An arginine on a strand of Hypoxic response protein 1, from Rhodobacterales, marks the site considered here, with more arginines, a threonine and a glycine nearby. All structures and binding outcomes are predictions from computer-built interfaces, not measurements.

Target sequence, possibly one domain of the protein: MRVGKIMQADVSTVGPRTSVRAAAALMKDRGVGLLPVCTGGRPLGVVTDRDLMMRMLPDLRHDNDLPVRAVMTRGVLTCGPDDDIVAAARIMGDAQVRRLVVCDAEGRVCGILSLGDIARDASEELAGQALGEIVEDRGRTGLVRRG

Starting design, an 83-residue minibinder: SLKEDVKEMEEDLEDIEKEFEEKKDYSPKEAIELLEAMLTVGQAVLDEAEENKKKEPKEAKKYEKKTKKNMKKIRRLIKKYSQ

Folding the sequences together gives this model.
Amino acid sequence: MRVGKIMQADVSTVGPRTSVRAAAALMKDRGVGLLPVCTGGRPLGVVTDRDLMMRMLPDLRHDNDLPVRAVMTRGVLTCGPDDDIVAAARIMGDAQVRRLVVCDAEGRVCGILSLGDIARDASEELAGQALGEIVEDRGRTGLVRRG
Amino acid sequence: SLKEDVKEMEEDLEDIEKEFEEKKDYSPKEAIELLEAMLTVGQAVLDEAEENKKKEPKEAKKYEKKTKKNMKKIRRLIKKYSQ
């Protein structure tokens, strides 16, 4: 089964100058927990609802006017729309992330794939196996994982 | 499209440069990391321009030149932040 068949293809993205407040509103309006931060149609990073919560709670209301480039996770884990969902789930488990940005061969964002998309539309077993890896305690230095 | 990608990158770079001139309290380290990510995007846009030379050679060359110019500006800004 291909990623493109089950991914969320109507992807909202933001620019690096988009405010944290605007990104949070867009996440709420679209019902998503991740927005790719893009320039030139390609991702620079991602901003997640967790990133916004961790930045907003301890520090200030003024941080809502910060640009997302200041709070985003730099680097993007991606897959292609023609990739197999088993390969995508493996990336999620290995990197311990619940979502991937889907990029075409030219690096353009064309979708977002979540573990929930896999569970709902492909295989609960595959999603459960990936979730087991995602929640596994690995430690900061990559210590041997418990089987 | 190539045209839209170059325009978006150019506009975002101009906005970032303007904020630098306004002396916002940005960490030089964080600014360099963002600018380096923009160089990586710039290379992807140059690759797109190369692919487009078969179909639209004049337009692809035009946007190739614009992208190279923008990447030179990014490198100059990285050097400035490194001081």

The binder presents two helices. On the first, D5, E8, D12, D15 and E19 run along the target's G40, T39, R17 and R69. On the second, V41, A44 and E48 meet the target's R42. Mutations are always in the binder, and each design is made from and compared with the baseline, the best design up to that point.

## Design 1: D12I

Against the target, the D12I form is predicted to perform far worse than the baseline. In the first helix, D12 rests against the target's P16 and hydrogen-bonds to its T39. Isoleucine cannot make that bond, which may be why no reliable binding arrangement emerges. D12 stays.

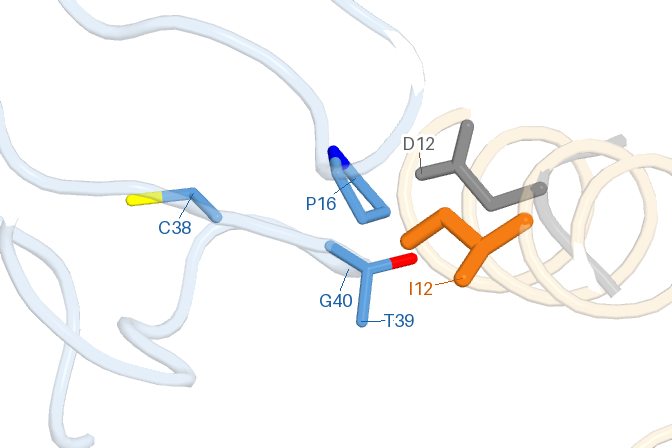
D12I overlaid on the baseline pose near target P16 and T39, with the old side chain gray, the new one orange and target residues blue. In every panel, a dashed line is a polar contact in that particular model; only those that persist from model to model count as bonds in the text.

## Design 2: A44S and E51K

The computed outcome for A44S with E51K, both in the second helix, is a gain. A44 simply touches the target's R42, whereas serine hydrogen-bonds to it and to the backbone of target E106. E51 has no steady partner, but lysine forms a salt bridge with E106. Binder A37 also gains contact with target L44. Either mutation could be responsible, and both enter the baseline.

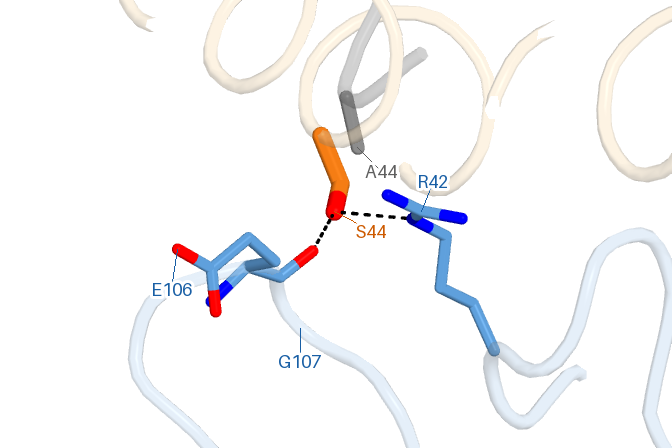
A44S with target R42, E106 and G107.

## Design 3: E48K

By prediction, E48K leaves the binder holding the target much less tightly. E48, in the second helix, forms salt bridges with the target's R42 and R108 and touches its E106. Lysine probably brings repulsion from both arginines, and the complex cannot be modelled with confidence. E48 is retained.

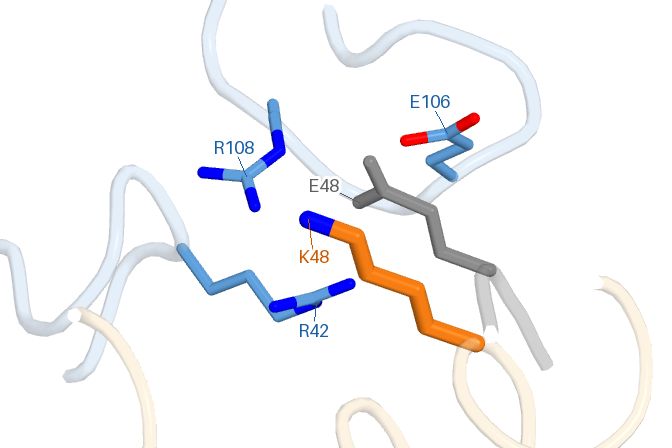
E48K with target R42, E106 and R108.

## Design 4: L2K

It seems that L2K is highly unfavorable to predicted binding. L2, at the start of the first helix, has no lasting target contact, yet the lysine form finds no dependable placement. The contacts do not explain this, and leucine stays.

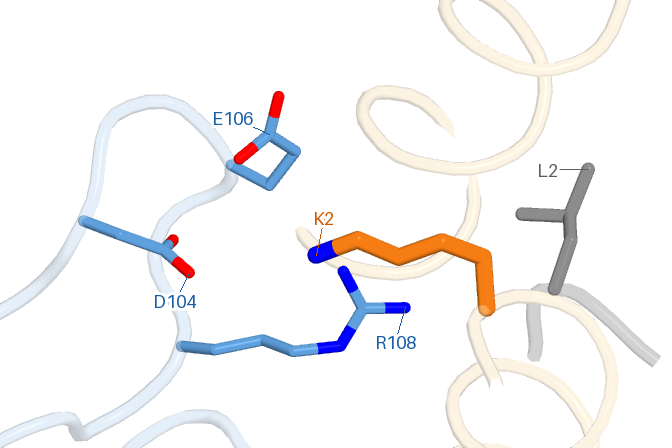
L2K overlaid on the baseline pose near target D104, E106 and R108.

## Design 5: I16D

In the model, the I16D form performs worse than the baseline. I16, in the first helix, leans against the target's R69, while aspartate forms salt bridges with both R69 and R74. The binder shifts and gains several contacts, including a salt bridge from its E19 to target R74, but its D5 loses the target's G40, R42 and R108. The new pairings apparently fail to repay that loss, and I16D is dropped.

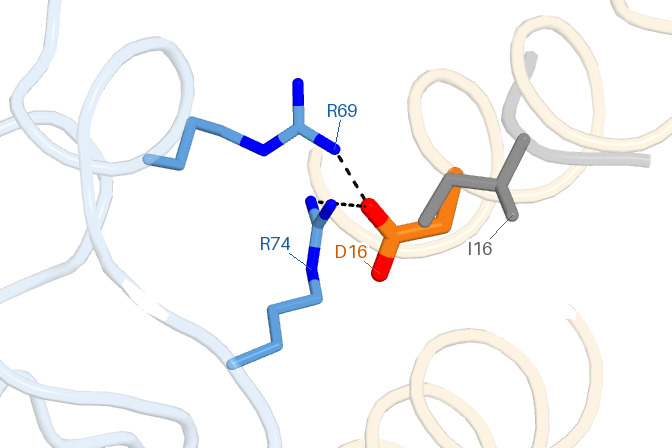
I16D with target R69 and R74, the old binder overlaid on the new pose.

## Design 6: D5T and V41L

The predicted outcome for D5T with V41L is a large loss. D5 lies against the target's G40 and forms salt bridges with R42 and R108, while V41 sits against target T39 and R42. No credible complex results. Threonine removes the charge and leucine may crowd a close fit, but their effects cannot be separated. Neither is kept.

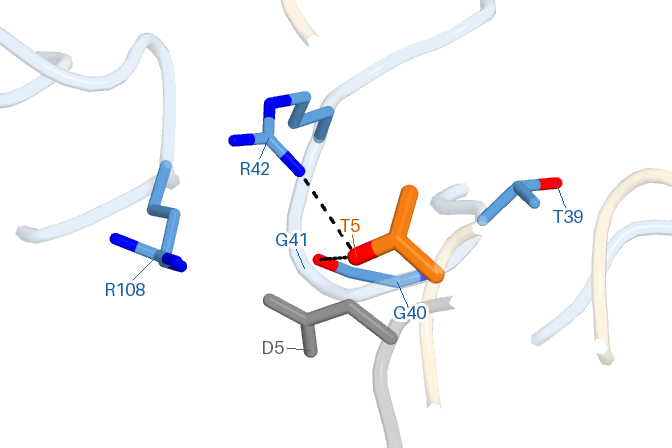
D5T with target T39, G40, R42 and R108.

## Design 7: K55E

K55E is expected to leave the binder holding the target about as tightly as before. Neither residue at this second-helix position makes a steady target contact, so the charge reversal probably lies too far from the interface to matter. The baseline is unchanged.

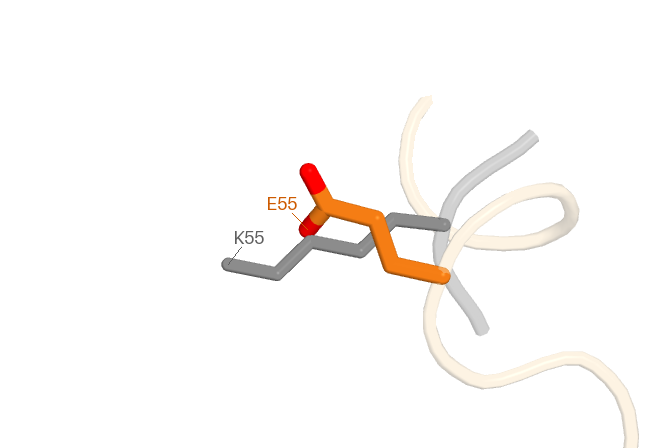
K55E, with no target residue close enough to be drawn.

## Design 8: L2E

Placed in the baseline, L2E appears unfavorable to computed binding. Glutamate, like leucine, has no steady target partner, but the pose moves. Binder M9, E19 and V41 pick up contacts, while D5 loses the target's G40, R42 and R108. Since both charges fare poorly at position 2, leucine may help hold this end of the helix in place. It is retained.

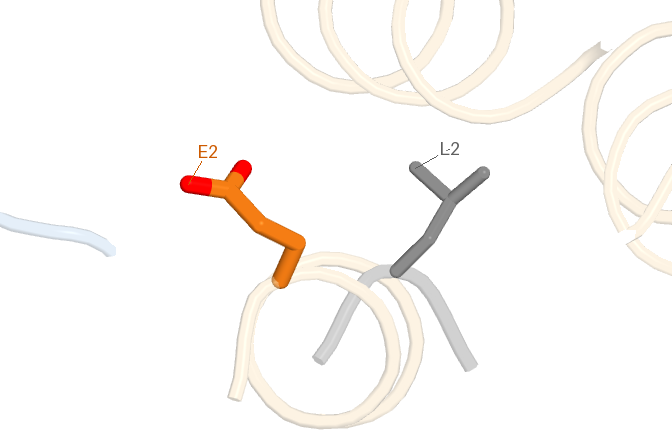
L2E, with the old binder overlaid on the new pose and no target residue close enough to be drawn.

## Design 9: E11D

The E11D form is predicted to perform on a par with the baseline. E11, in the first helix, forms a salt bridge with the target's R17 that the shorter aspartate does not maintain. The bridge seems dispensable, perhaps because binder D12 and D15 also serve R17. E11 stays.

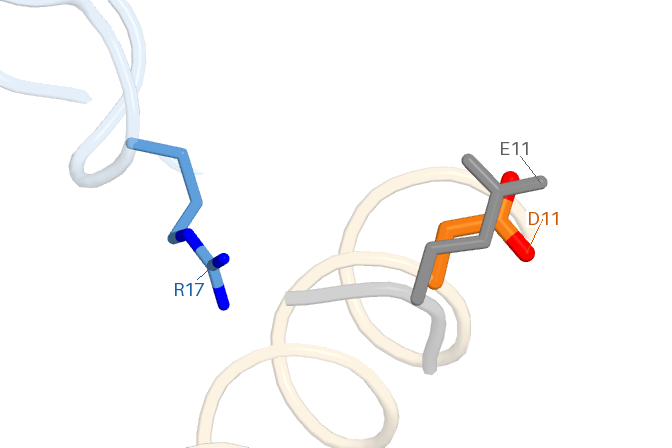
E11D with target R17.

## Design 10: D5E and E48Y

For D5E with E48Y, the modelled outcome is a heavy loss. Both original residues pair with the target's R42 and R108. D5E keeps the charge but lengthens the side chain beside target G40, and E48Y replaces a charge with a bulky ring. The model gives no trustworthy arrangement, and either change could be the cause. Both are discarded.

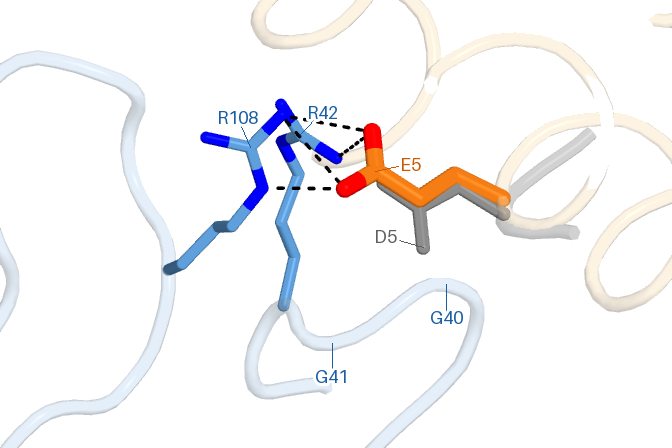
D5E with target G40, G41, R42 and R108.

## Design 11: D12R

D12R is predicted to leave the binder attached far less tightly. In this baseline, D12 touches the target's P16, hydrogen-bonds to T39 and forms a salt bridge with R17. Arginine puts a long, positive side chain near R17, and no convincing pose is found. Together with D12I, this suggests a need for a small acidic residue, and D12 remains.

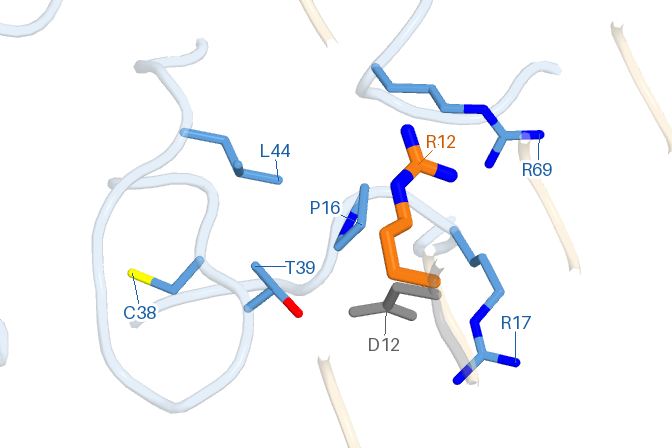
D12R overlaid on the baseline pose near target P16, R17, T39 and R69.

## Design 12: D5K

On its own, D5K seems strongly unfavorable to predicted binding. It replaces the aspartate that bridges the target's R42 and R108 with a charge likely to repel both, and the binder's placement becomes uncertain. With no second mutation present, this result points to position 5 itself. D5 is kept.

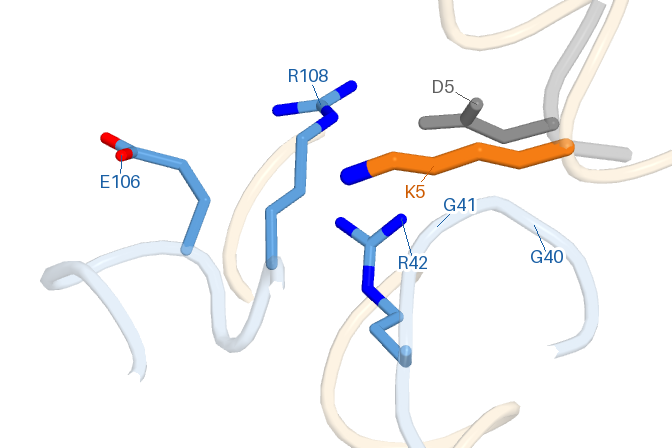
D5K overlaid on the baseline pose near target G40, R42 and R108.

## Design 13: M9I

Against the target, the M9I form is computed to perform better than the baseline. M9, in the first helix, only grazes the target's T39, whereas isoleucine settles against both T39 and G40. Its branched, less flexible side chain plausibly fits this shallow surface more closely. Binder E30 also gains contact with target R74. M9I joins the baseline.

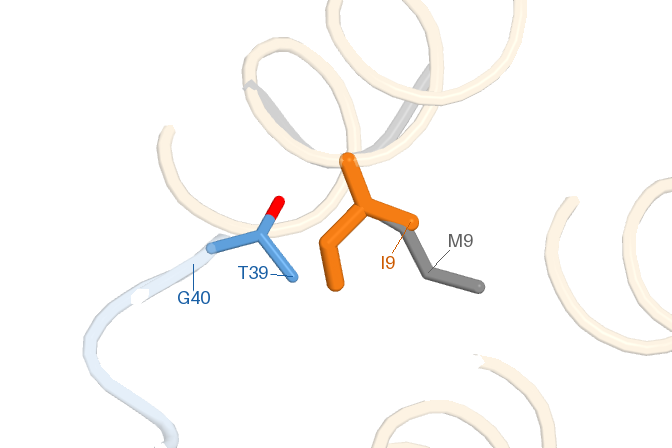
M9I with target T39 and G40.

## Design 14: G42E

The predicted outcome for G42E is a gain. Neither residue at this second-helix position has a steady target contact, and binder E30 loses its contact with target R74, so the contacts offer no explanation. Glutamate favors helices more than glycine does and may steady the segment carrying binder V41 and S44. G42E is carried forward.

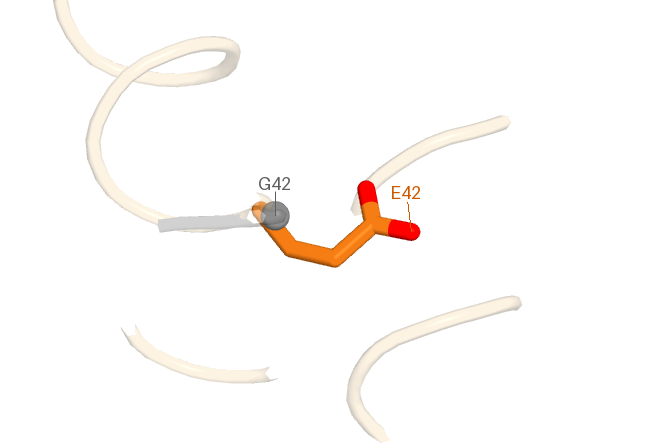
G42E, with no target residue close enough to be drawn.

## Design 15: E11M and K51Q

Together, E11M and K51Q are expected to leave the binder holding the target much more weakly. E11 now only brushes the target's R17, while K51 forms a salt bridge with target E106. Both charges are removed, and no reliable complex is obtained. Losing the E106 bridge is a plausible cause, but neither mutation is tested alone, and neither is kept.

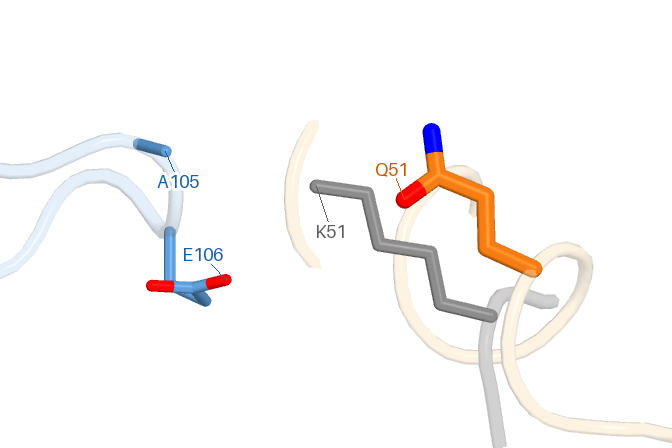
K51Q overlaid on the baseline pose near target A105 and E106.

## Design 16: D12E and V41A

The pair D12E and V41A appears unfavorable to modelled binding. Glutamate still touches the target's P16 and T39 and reaches L44 and R69, but it trades the T39 hydrogen bond and R17 salt bridge for a bridge to R69. Alanine keeps valine's contact with target R42 but loses T39. Binder E8 swaps its packing against T39 for a backbone hydrogen bond, and binder V45 loses R42. The fit around T39 probably suffers, through either mutation or both, and the baseline stands.

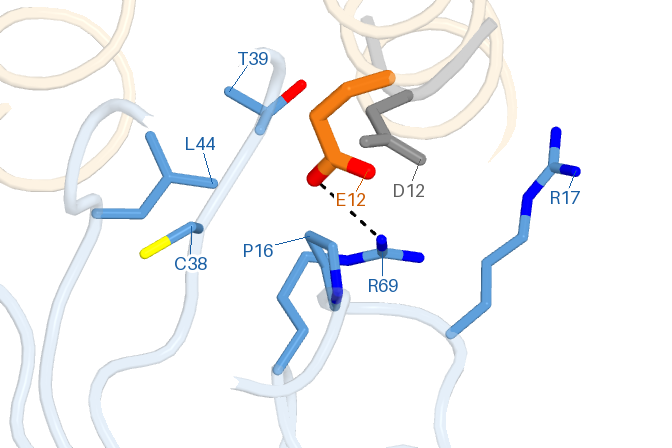
D12E with target P16, R17, T39, L44 and R69.

## Design 17: L34A

The L34A form is predicted to perform far worse than the baseline. L34, in the second helix, lightly touches the target's M72 and R74, and alanine keeps only a faint contact with R74. So small a contact change hardly explains the result; leucine may instead support the binder's own packing. L34 stays.

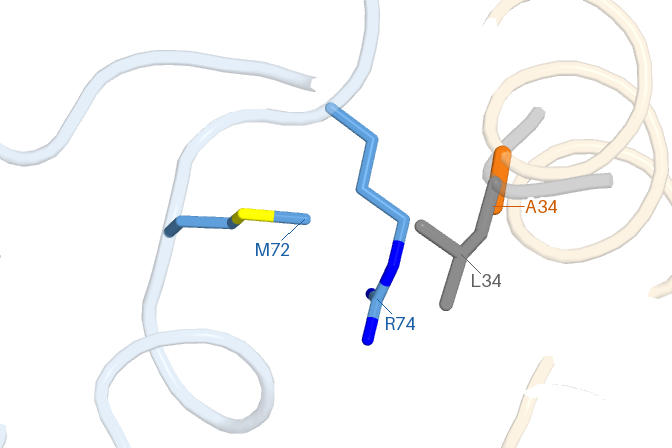
L34A with target M72 and R74.

## The resulting binder

The best design overall is design 14, which carries M9I, G42E, A44S and E51K. Its interface is modelled with confidence, and its predicted binding is far better than that of the starting design.

Final sequence: SLKEDVKEIEEDLEDIEKEFEEKKDYSPKEAIELLEAMLTVEQSVLDEAEKNKKKEPKEAKKYEKKTKKNMKKIRRLIKKYSQ

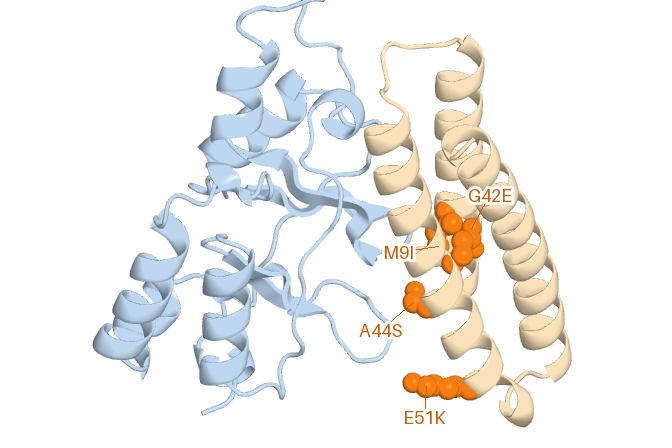
The whole final complex, with the target pale blue, the binder pale orange and side chains that differ from the start as orange spheres.

The predictions favor acidic binder residues facing the target's arginines: D5 and E48 at R42 and R108, and the short D12 at R17 and T39. Binder D15 and E19 add salt bridges to R17 and R69, though neither is varied. Around the target's T39, G40 and R42, the preferred design has compact, branched hydrophobic side chains at binder positions 9 and 41. A small hydroxyl-bearing residue at position 44 and a positive one at position 51, pairing with target E106, are favored as a pair.

Away from the main contacts, the predictions favor leucine at binder positions 2 and 34 and glutamate over glycine at 42, possibly to support the fold, while E11D and K55E make little difference. They argue against positive charge at binder positions 5, 12 and 48, a hydrophobic replacement for D12, and new contacts that come at the price of pulling D5 away from the target's R42 and R108.